Designing a minibinder for a bacterial mRNA interferase

A proline closes the chain of the target, a bacterial mRNA interferase, and caps a run of isoleucine and leucine in the binding site. The site also takes in hydrophobic strand residues and several loops bearing charged side chains.

Target sequence: MSRVREAPIAPAVRRRGEIWFADLDPIVGREQAGRRPVLIISDDTFSNGPADLVIVCPMTSTLRPIRSFVVIAPPEGGVTVPSAIMCHQVRTISVKRLIERWGAVSGATQQKVSDIVRILIP

The starting binder, a helical protein of 71 residues: MSKEEKAEIIVDVLKDAGFSDKEVKEIMEELAKNPKFPRRLVRIIYKKAGYSDKQIDIIIDAAIKLRKQLQ

Folding the sequences together gives this model.
């Protein structure tokens, strides 16, 4: 059996800027619940490290004029409807809650999210 | 991003968390005068949203790690 890839493969299974469908149950307080897309905002080293954790922003299709929402539209990130990244609902979740990768957002979207997160988590 | 834009983002988050206009004004005044207040703000917002202190400790630990990653 020959190897498909000969160059060293980065161990990053989960990457910053990717949108993954995830299971967020059970919930705490007023956070978003259920199965929904999340944006990975932790760097690749942390996201693939031994803690088995990722830091994410949940997403919602319920759009509201809140400045901490970063709205993306299909086909960005693999979303099928216009969706908001809720930058104020940062969570740490187990990587085991990640179900399926949908895609990745643009660099511009990553920058917008990072800027807002830094304001909220100084 | 301008100082006004940053303040508007924080105000929106506080209102979404359920703080009254009076409470938002008081929080924003404290934020402006106390350079150490921003670290307390995360706990204030999450307590309003119904998180326990233990759950908030986990979020704060994640925020510290994230901040180091984003610097």
């Amino acid at each position: 059996m020959s190897r498909v890839r000969e160059a060293p493969i980065a161990p990053a299974v989960r990457r910053r800027g990717e949108i993954w469908f995830a299971d967020l149950d059970p919930i705490v307080g007023r956070e978003q619940a259920g199965r929904r897309p999340v944006l990975i905002i932790s760097d690749d080293t942390f996201s693939n490290g031994p803690a088995d954790l990722v830091i994410v922003c949940p997403m919602t299709s319920t759009l509201r004029p809140i400045r901490s929402f970063v709205v993306i539209a299909p086909p960005e990130g693999g979303v099928t409807v216009p969706s908001a990244i809720m930058c104020h609902q940062v969570r740490t979740i187990s990587v085991k809650r990640l179900i399926e990768r949908w895609g990745a957002v643009s660099g511009a979207t990553q920058q917008k999210v990072s800027d807002i997160v830094r304001i909220l988590i100084p | 991003m301008s100082k006004e834009e940053k303040a508007e983002i924080i105000v929106d988050v506080l209102k979404d968390a359920g703080f009254s206009d009076k409470e938002v004004k008081e929080i924003m005044e404290e934020l402006a005068k106390n350079p150490k207040f921003p670290r307390r703000l995360v706990r204030i917002i999450y307590k309003k949203a119904g998180y326990s202190d233990k759950q908030i400790d986990i979020i704060i630990d994640a925020a510290i790690k994230l901040r180091k990653q984003l610097q």

All structures and changes in binding described here come from computation, not measurement. Each mutant is made from, and compared with, the best design so far, called the reference. Substitutions are always in the binder.

1. Does A49Q make this a better or a worse binder? Result: A better binder, by prediction. In binder helix 3, Ala49 forms a backbone-to-backbone hydrogen bond with target Arg30. Gln49 loses that bond and only grazes target Val28, Arg30 and Gln89, so the contacts do not explain the gain. A49Q is carried forward.

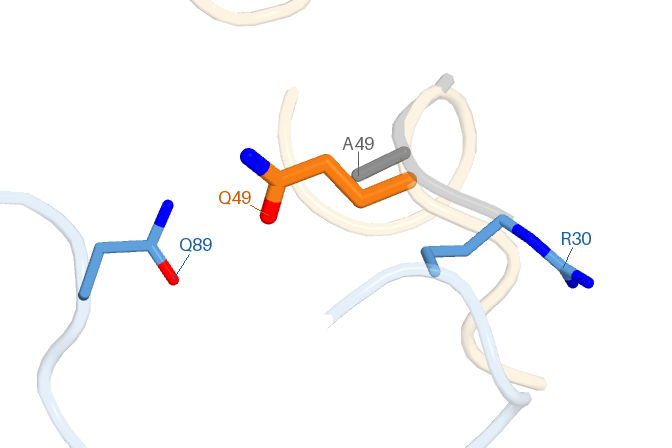
A49Q beside target Arg30 and Gln89, with the old side chain in gray, the new one in orange and target residues in blue. In every panel, a dashed line is a polar contact in that particular model; the text follows the consensus of the predictions, so the two can differ.

2. If A62F were the only difference from the reference, would binding remain the same? Result: No, it is predicted to decrease. Ala62, in binder helix 4, rests against Ile55 on a target strand. With phenylalanine there, the binder cannot be placed reliably, which suggests that the ring is hard to accommodate in this particular sequence. The reference stands.

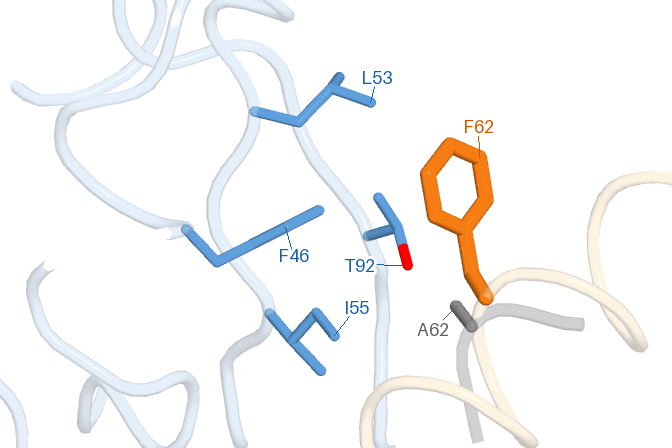
A62F with target Phe46, Leu53, Ile55 and Thr92.

3. What's the verdict on D16F? Result: Neutral, with predicted binding about unchanged. Asp16, in binder helix 1, forms a salt bridge with target Arg64, hydrogen-bonds to target His88 and touches target Ile66. Phe16 lies against all three and reaches target Phe69 as well. The added packing may roughly repay the lost polar bonds. Asp16 stays.

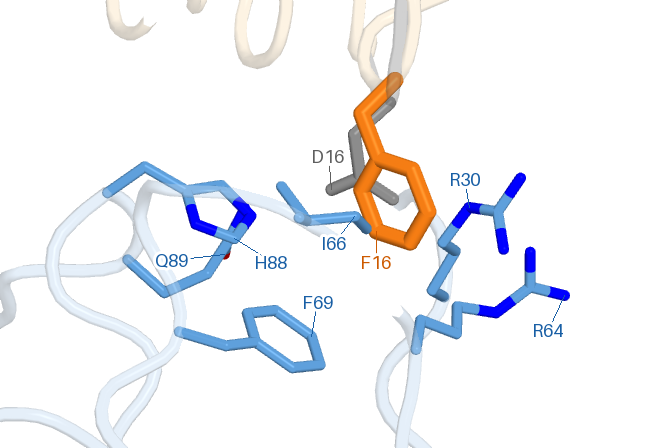
D16F among target Arg30, Arg64, Ile66, Phe69, His88 and Gln89.

4. Where does the A63F mutant stand relative to the reference? Result: Behind it in predicted binding. Ala63, in binder helix 4, touches Ile121 in the target's tail. The mutant has no dependable bound structure, so the cause of the loss remains open. It is set aside.

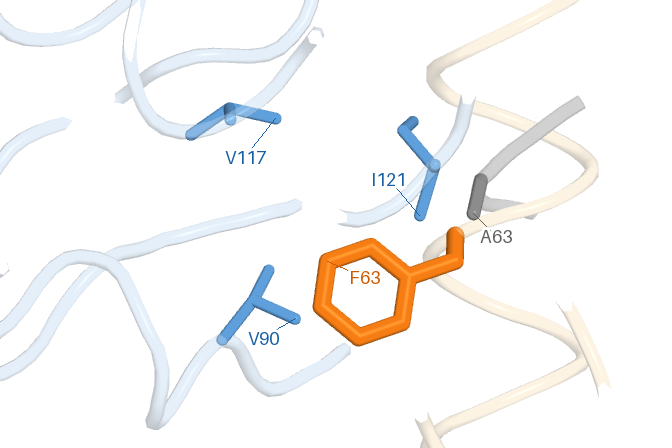
A63F near target Val90, Val117 and Ile121.

5. Would one anticipate the E8L mutant to bind less well than the reference? Result: No, better binding is expected. Glu8, in binder helix 1, lies along target Arg67 and forms a salt bridge with it. Leu8 keeps the contact without the charge pairing. The salt bridge therefore seems dispensable, and leucine's shape may suit the hydrocarbon stem of the arginine. E8L joins the reference.

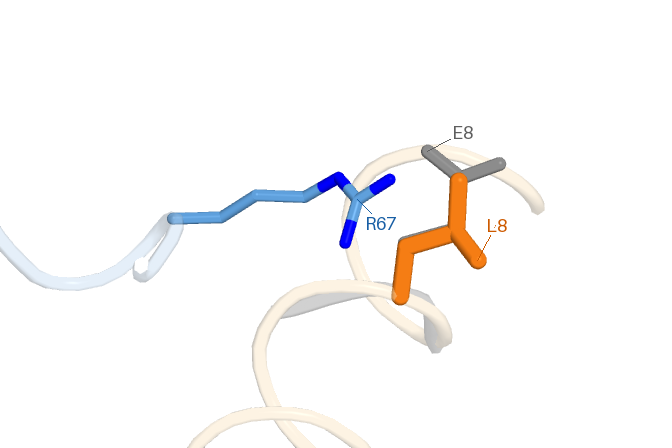
E8L beside target Arg67.

6. Is V42F deleterious to binding? Result: Yes, it is predicted to be. Val42, in binder helix 3, contacts target Ile121, and so does Phe42. The larger side chain finds no new partner, but the contacts show no clear reason for the decline. Val42 is retained.

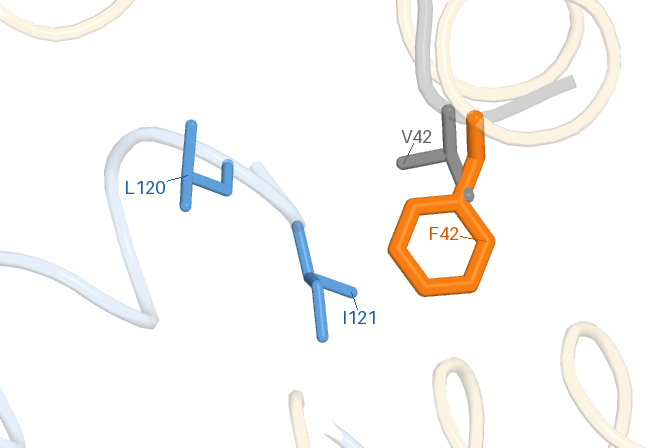
V42F with target Leu120 and Ile121.

7. Does K3D+R40Y+Q49L+A62P yield a better or a worse binder? Result: A far worse one, as modelled. In the reference, binder Lys3 (helix 1) and Arg40 (helix 3) have no lasting target contact, binder Gln49 brushes the target loop from Val28 to Arg30, and binder Ala62 meets target Ile55. The mutant's position on the target is uncertain. Proline lacks the backbone hydrogen that a helix needs and may disrupt helix 4, though no substitution can be singled out. None is kept.

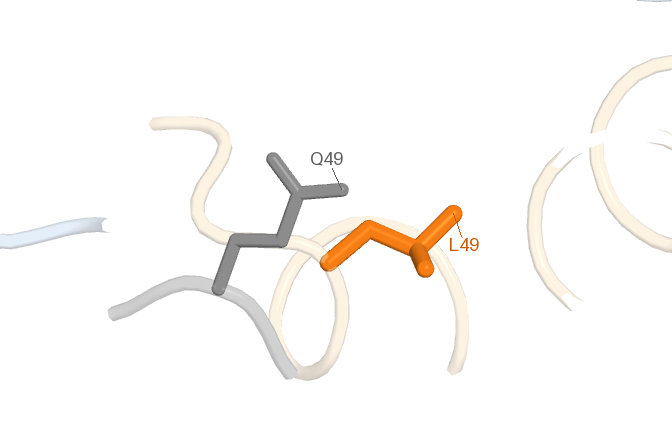
Q49L, with the mutant laid onto the earlier design's pose and no target residue near enough to draw.

8. If D16F+A62F+A63F were all that differed from the reference, would binding remain the same? Result: No, it is predicted to fall sharply. These substitutions replace binder Asp16, with its polar bonds to target Arg64 and His88, and the two alanines facing target Ile55 and Ile121. No trustworthy complex emerges. Each alanine replacement is unfavourable alone in mutants 2 and 4, so their costs may add up here. The reference is unchanged.

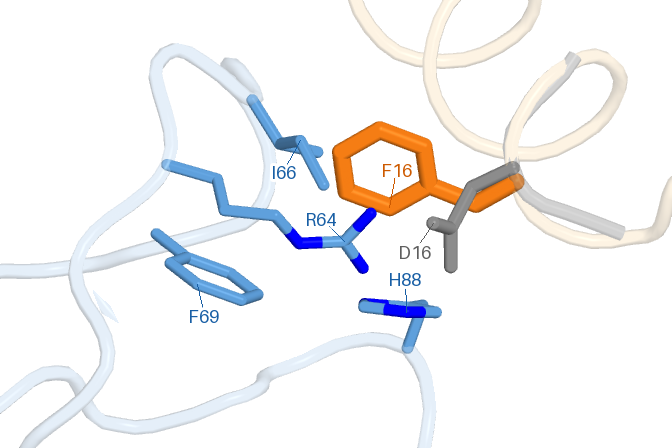
D16F overlaid on the earlier design's pose, with target Arg64, Ile66, Phe69 and His88.

9. What's the verdict on F37Y? Result: Unfavourable, with weaker predicted binding. Neither Phe37 nor Tyr37, in binder helix 3, holds a steady contact with the target, and binder Val42 loses touch with target Ile121. The added hydroxyl may shift the helix while gaining no target partner in this setting. The mutant is dropped.

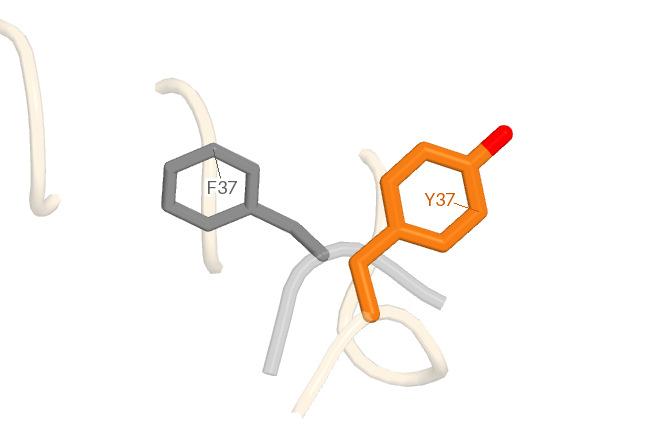
F37Y, with the old binder laid onto the new pose and no target residue within drawing range.

10. Where does the L8V mutant stand relative to the reference? Result: Far behind it in computed binding. Binder Leu8 leans on target Arg67, whereas the valine mutant has no reliable placement. Hydrophobicity alone is apparently not enough at this position. Valine is shorter than both leucine and glutamate and less suited to a helix, and either property could matter. Leu8 stays.

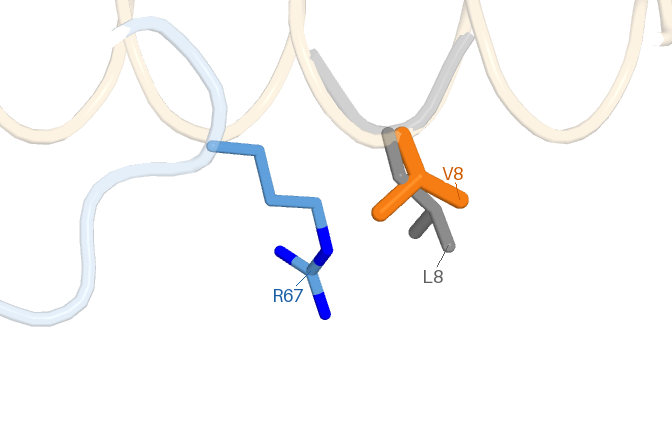
L8V overlaid on the earlier design's pose, beside target Arg67.

11. Would one anticipate Y51K+I59E+A62F+I64V to weaken binding? Result: No, stronger binding is predicted. In a binder loop, Lys51 forms a salt bridge with target Glu31, replacing the tyrosine's hydrogen bond to that residue and its packing against target Ile27 and Glu31. In helix 4, Phe62 trades the alanine's contact with target Ile55 for a broader, largely nonpolar patch made of target Phe46, Leu53 and Thr92. Binder Glu59 and Val64 lightly touch target Thr92 and Pro122, respectively, where the isoleucines have no stable contact. The binder's own Arg67 also gains packing against target Ile121 and a hydrogen bond to its backbone. Since A62F fares poorly alone, its new surroundings probably help it fit, but the credit cannot be divided. All four are carried forward.

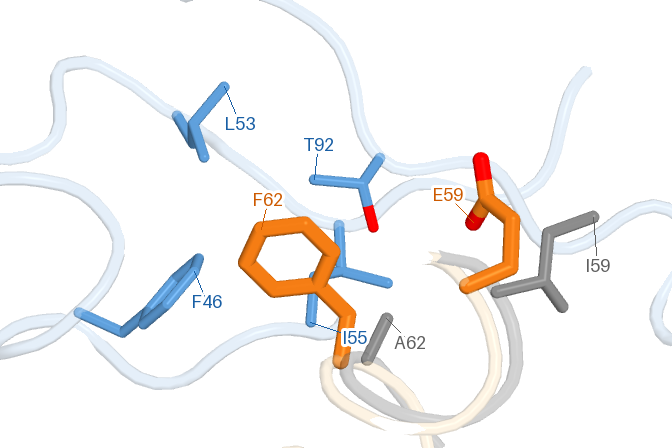
A62F+I59E with target Phe46, Leu53, Ile55 and Thr92.

12. Is L66H deleterious to binding? Result: Yes, severely so in the prediction. Leu66, in binder helix 4, nestles among target Ile41, Ile55 and Ile121, while His66 holds no lasting contact. A polar ring is probably a poor match for this aliphatic cluster. Elsewhere, binder Val13 loses target Leu120 and binder Arg67 loses target Ile121, and new contacts by binder Phe62 and Gln69 do not compensate. Leu66 is retained.

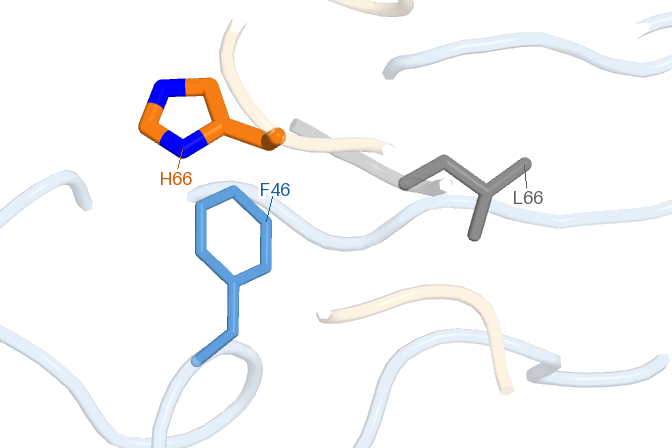
L66H and target Phe46, with the old binder laid onto the new pose.

13. Does K51D+L66F+R67E make a better or a worse binder? Result: A much worse binder is predicted. With no credible bound structure, any explanation rests on the old contacts. Binder Asp51 would face the like charge of target Glu31, and binder Phe66 might crowd the target's isoleucine cluster. Binder Glu67 could not donate the hydrogen bonds that arginine gives to the backbone of target Arg118 and Ile121. Any of these may contribute, and none of the substitutions is kept.

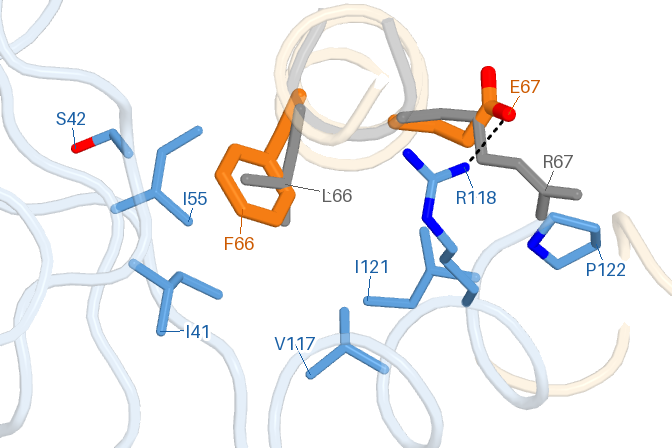
L66F+R67E among target Ile41, Ser42, Ile55, Val117, Arg118, Ile121 and Pro122.

14. If A17Y+F37Y+A63F were the only change to the reference, would binding remain the same? Result: No, it is predicted to increase greatly. In binder helix 1, Tyr17 gives up the alanine's backbone hydrogen bond to target Arg30, but lies against target His88 and Gln89 and bonds to the His88 backbone. Binder Tyr37 now hydrogen-bonds to the backbone of target Ile119, where phenylalanine has no steady contact. Binder Phe63 keeps the alanine's contacts with target Ile121 and Pro122 and extends to target Val90. Binder Arg39, Leu41 and Glu59 gain contacts with target Pro122, Leu120 and Thr92, respectively, while binder Ile9 loses target Ile116. F37Y and A63F are each unfavourable alone in earlier references, so their value seems to depend on the surrounding sequence. The three are carried forward together.

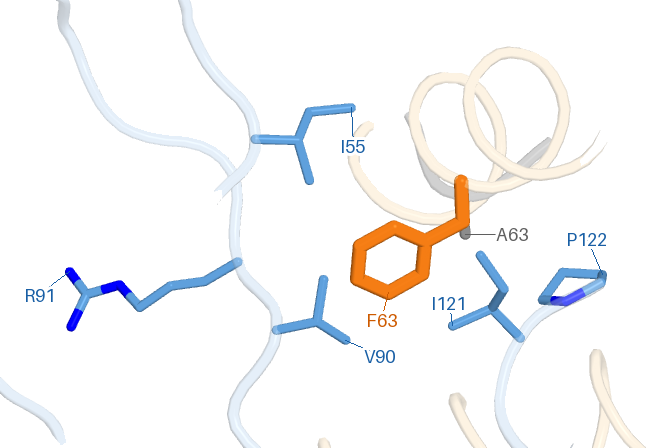
A63F with target Ile55, Val90, Arg91, Ile121 and Pro122.

15. What's the verdict on L8F+L41K+K51R+Q69M? Result: Unfavourable, with far weaker predicted binding. In the reference, binder Leu8 touches target Arg67, binder Leu41 touches target Leu120, and binder Lys51 pairs with target Glu31. Binder Gln69, in helix 4, hydrogen-bonds to target Arg16 and Asp43. The mutant cannot be positioned with confidence. A charge against Leu120 and the loss of glutamine's amide are plausible costs, but neither is tested alone. The reference stands.

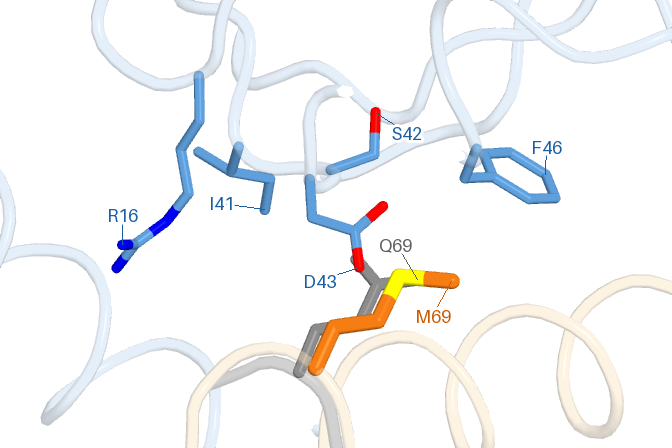
Q69M with target Arg16, Ile41, Ser42, Asp43 and Phe46.

16. Where does the L70V mutant stand relative to the reference? Result: Far behind it in modelled binding. Leu70, near the end of binder helix 4, sits against Ser114, Val117 and Arg118 on a target helix. Val70 maintains none of these contacts, perhaps because it is too short. Binder Pro38 also loses target Ile121, and binder Glu59 loses its hydrogen bonds to target Thr92. Leu70 stays.

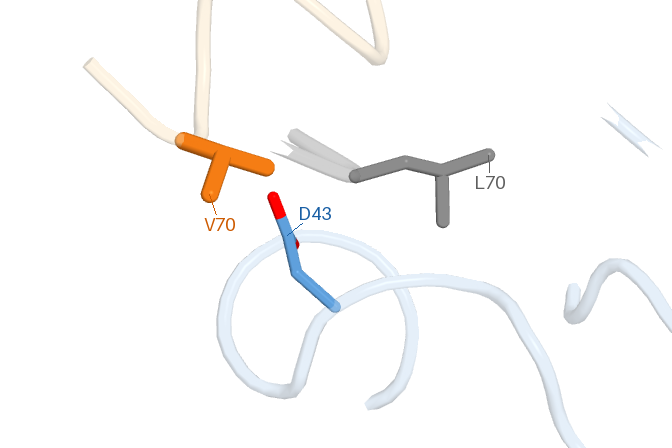
L70V and target Asp43, with the old binder laid onto the new pose.

17. Would one anticipate the I9L+E30V+V42F+F62H mutant to bind less well than the reference? Result: No, comparable binding is expected. In binder helix 1, Leu9 keeps the isoleucine's contact with target Arg67 and adds target Ser68, Ile116, Ile119 and Leu120. Binder Phe42 settles against target Val90, Leu120 and Ile121, whereas valine only skims the tail. Binder His62 hydrogen-bonds to target Thr92 but gives up target Phe46 and Leu53, and position 30, in helix 2, has no steady contact either way. Binder Asp16 and Ile60 gain packing, while binder Ile10, Tyr37 and Pro38 lose contacts with target Ile119 or Ile121. Gains and losses may cancel, and the reference is kept.

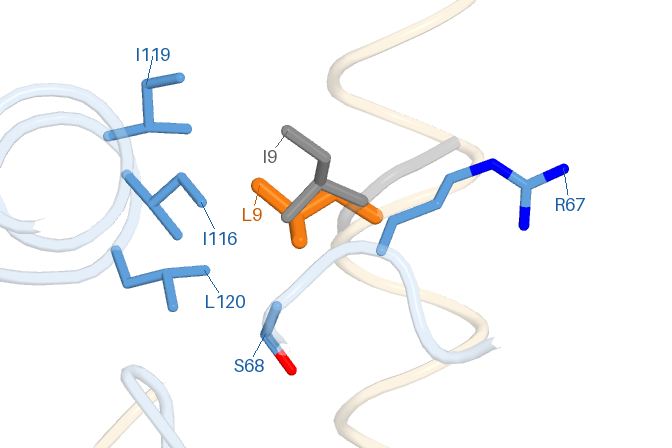
I9L with target Arg67, Ser68, Ile116, Ile119 and Leu120.

The best design overall is mutant 14, which carries E8L+A17Y+F37Y+A49Q+Y51K+I59E+A62F+A63F+I64V. It is predicted to bind far better than the starting binder, and its interface is modelled with confidence.

Final sequence: MSKEEKALIIVDVLKDYGFSDKEVKEIMEELAKNPKYPRRLVRIIYKKQGKSDKQIDIEIDFFVKLRKQLQ

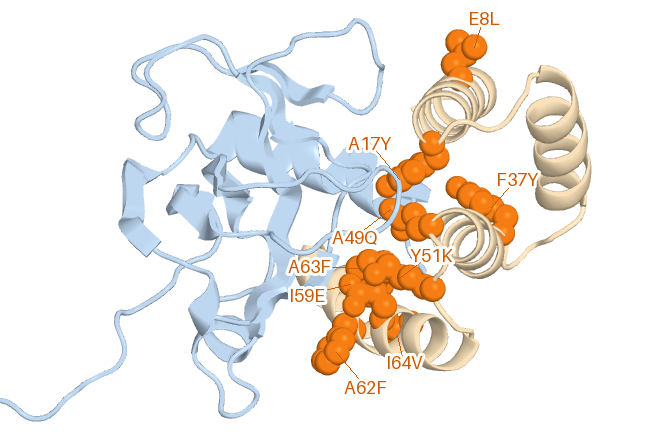
The whole final complex, with the target in pale blue, the binder in pale orange and side chains that differ from the start as orange spheres.

For this target, the predictions favor leucine at binder positions 8, 66 and 70, meeting the target's Arg67, its isoleucine cluster and its last helix, respectively. They also favor a set of binder residues whose benefit appears only in combination. Phe62 and Phe63 cover hydrophobic patches around target Phe46 and Ile121, Tyr17 and Tyr37 hydrogen-bond to the target backbone, Lys51 pairs with target Glu31, and Glu59 bonds to target Thr92. Binder Leu41 and Arg67 add nonpolar packing and backbone hydrogen bonds near the target's tail, while position 16 accepts either aspartate or phenylalanine.

The predictions argue most clearly against valine at binder position 8 or 70 and histidine at 66. Proline in helix 4, lysine at 41 and acidic residues at 51 or 67 are also suspect, though each is seen only alongside other substitutions. Tyrosine at 37 and phenylalanine at 42, 62 or 63 are best judged in context, since each lowers predicted binding alone yet appears in a combination that matches or beats its reference.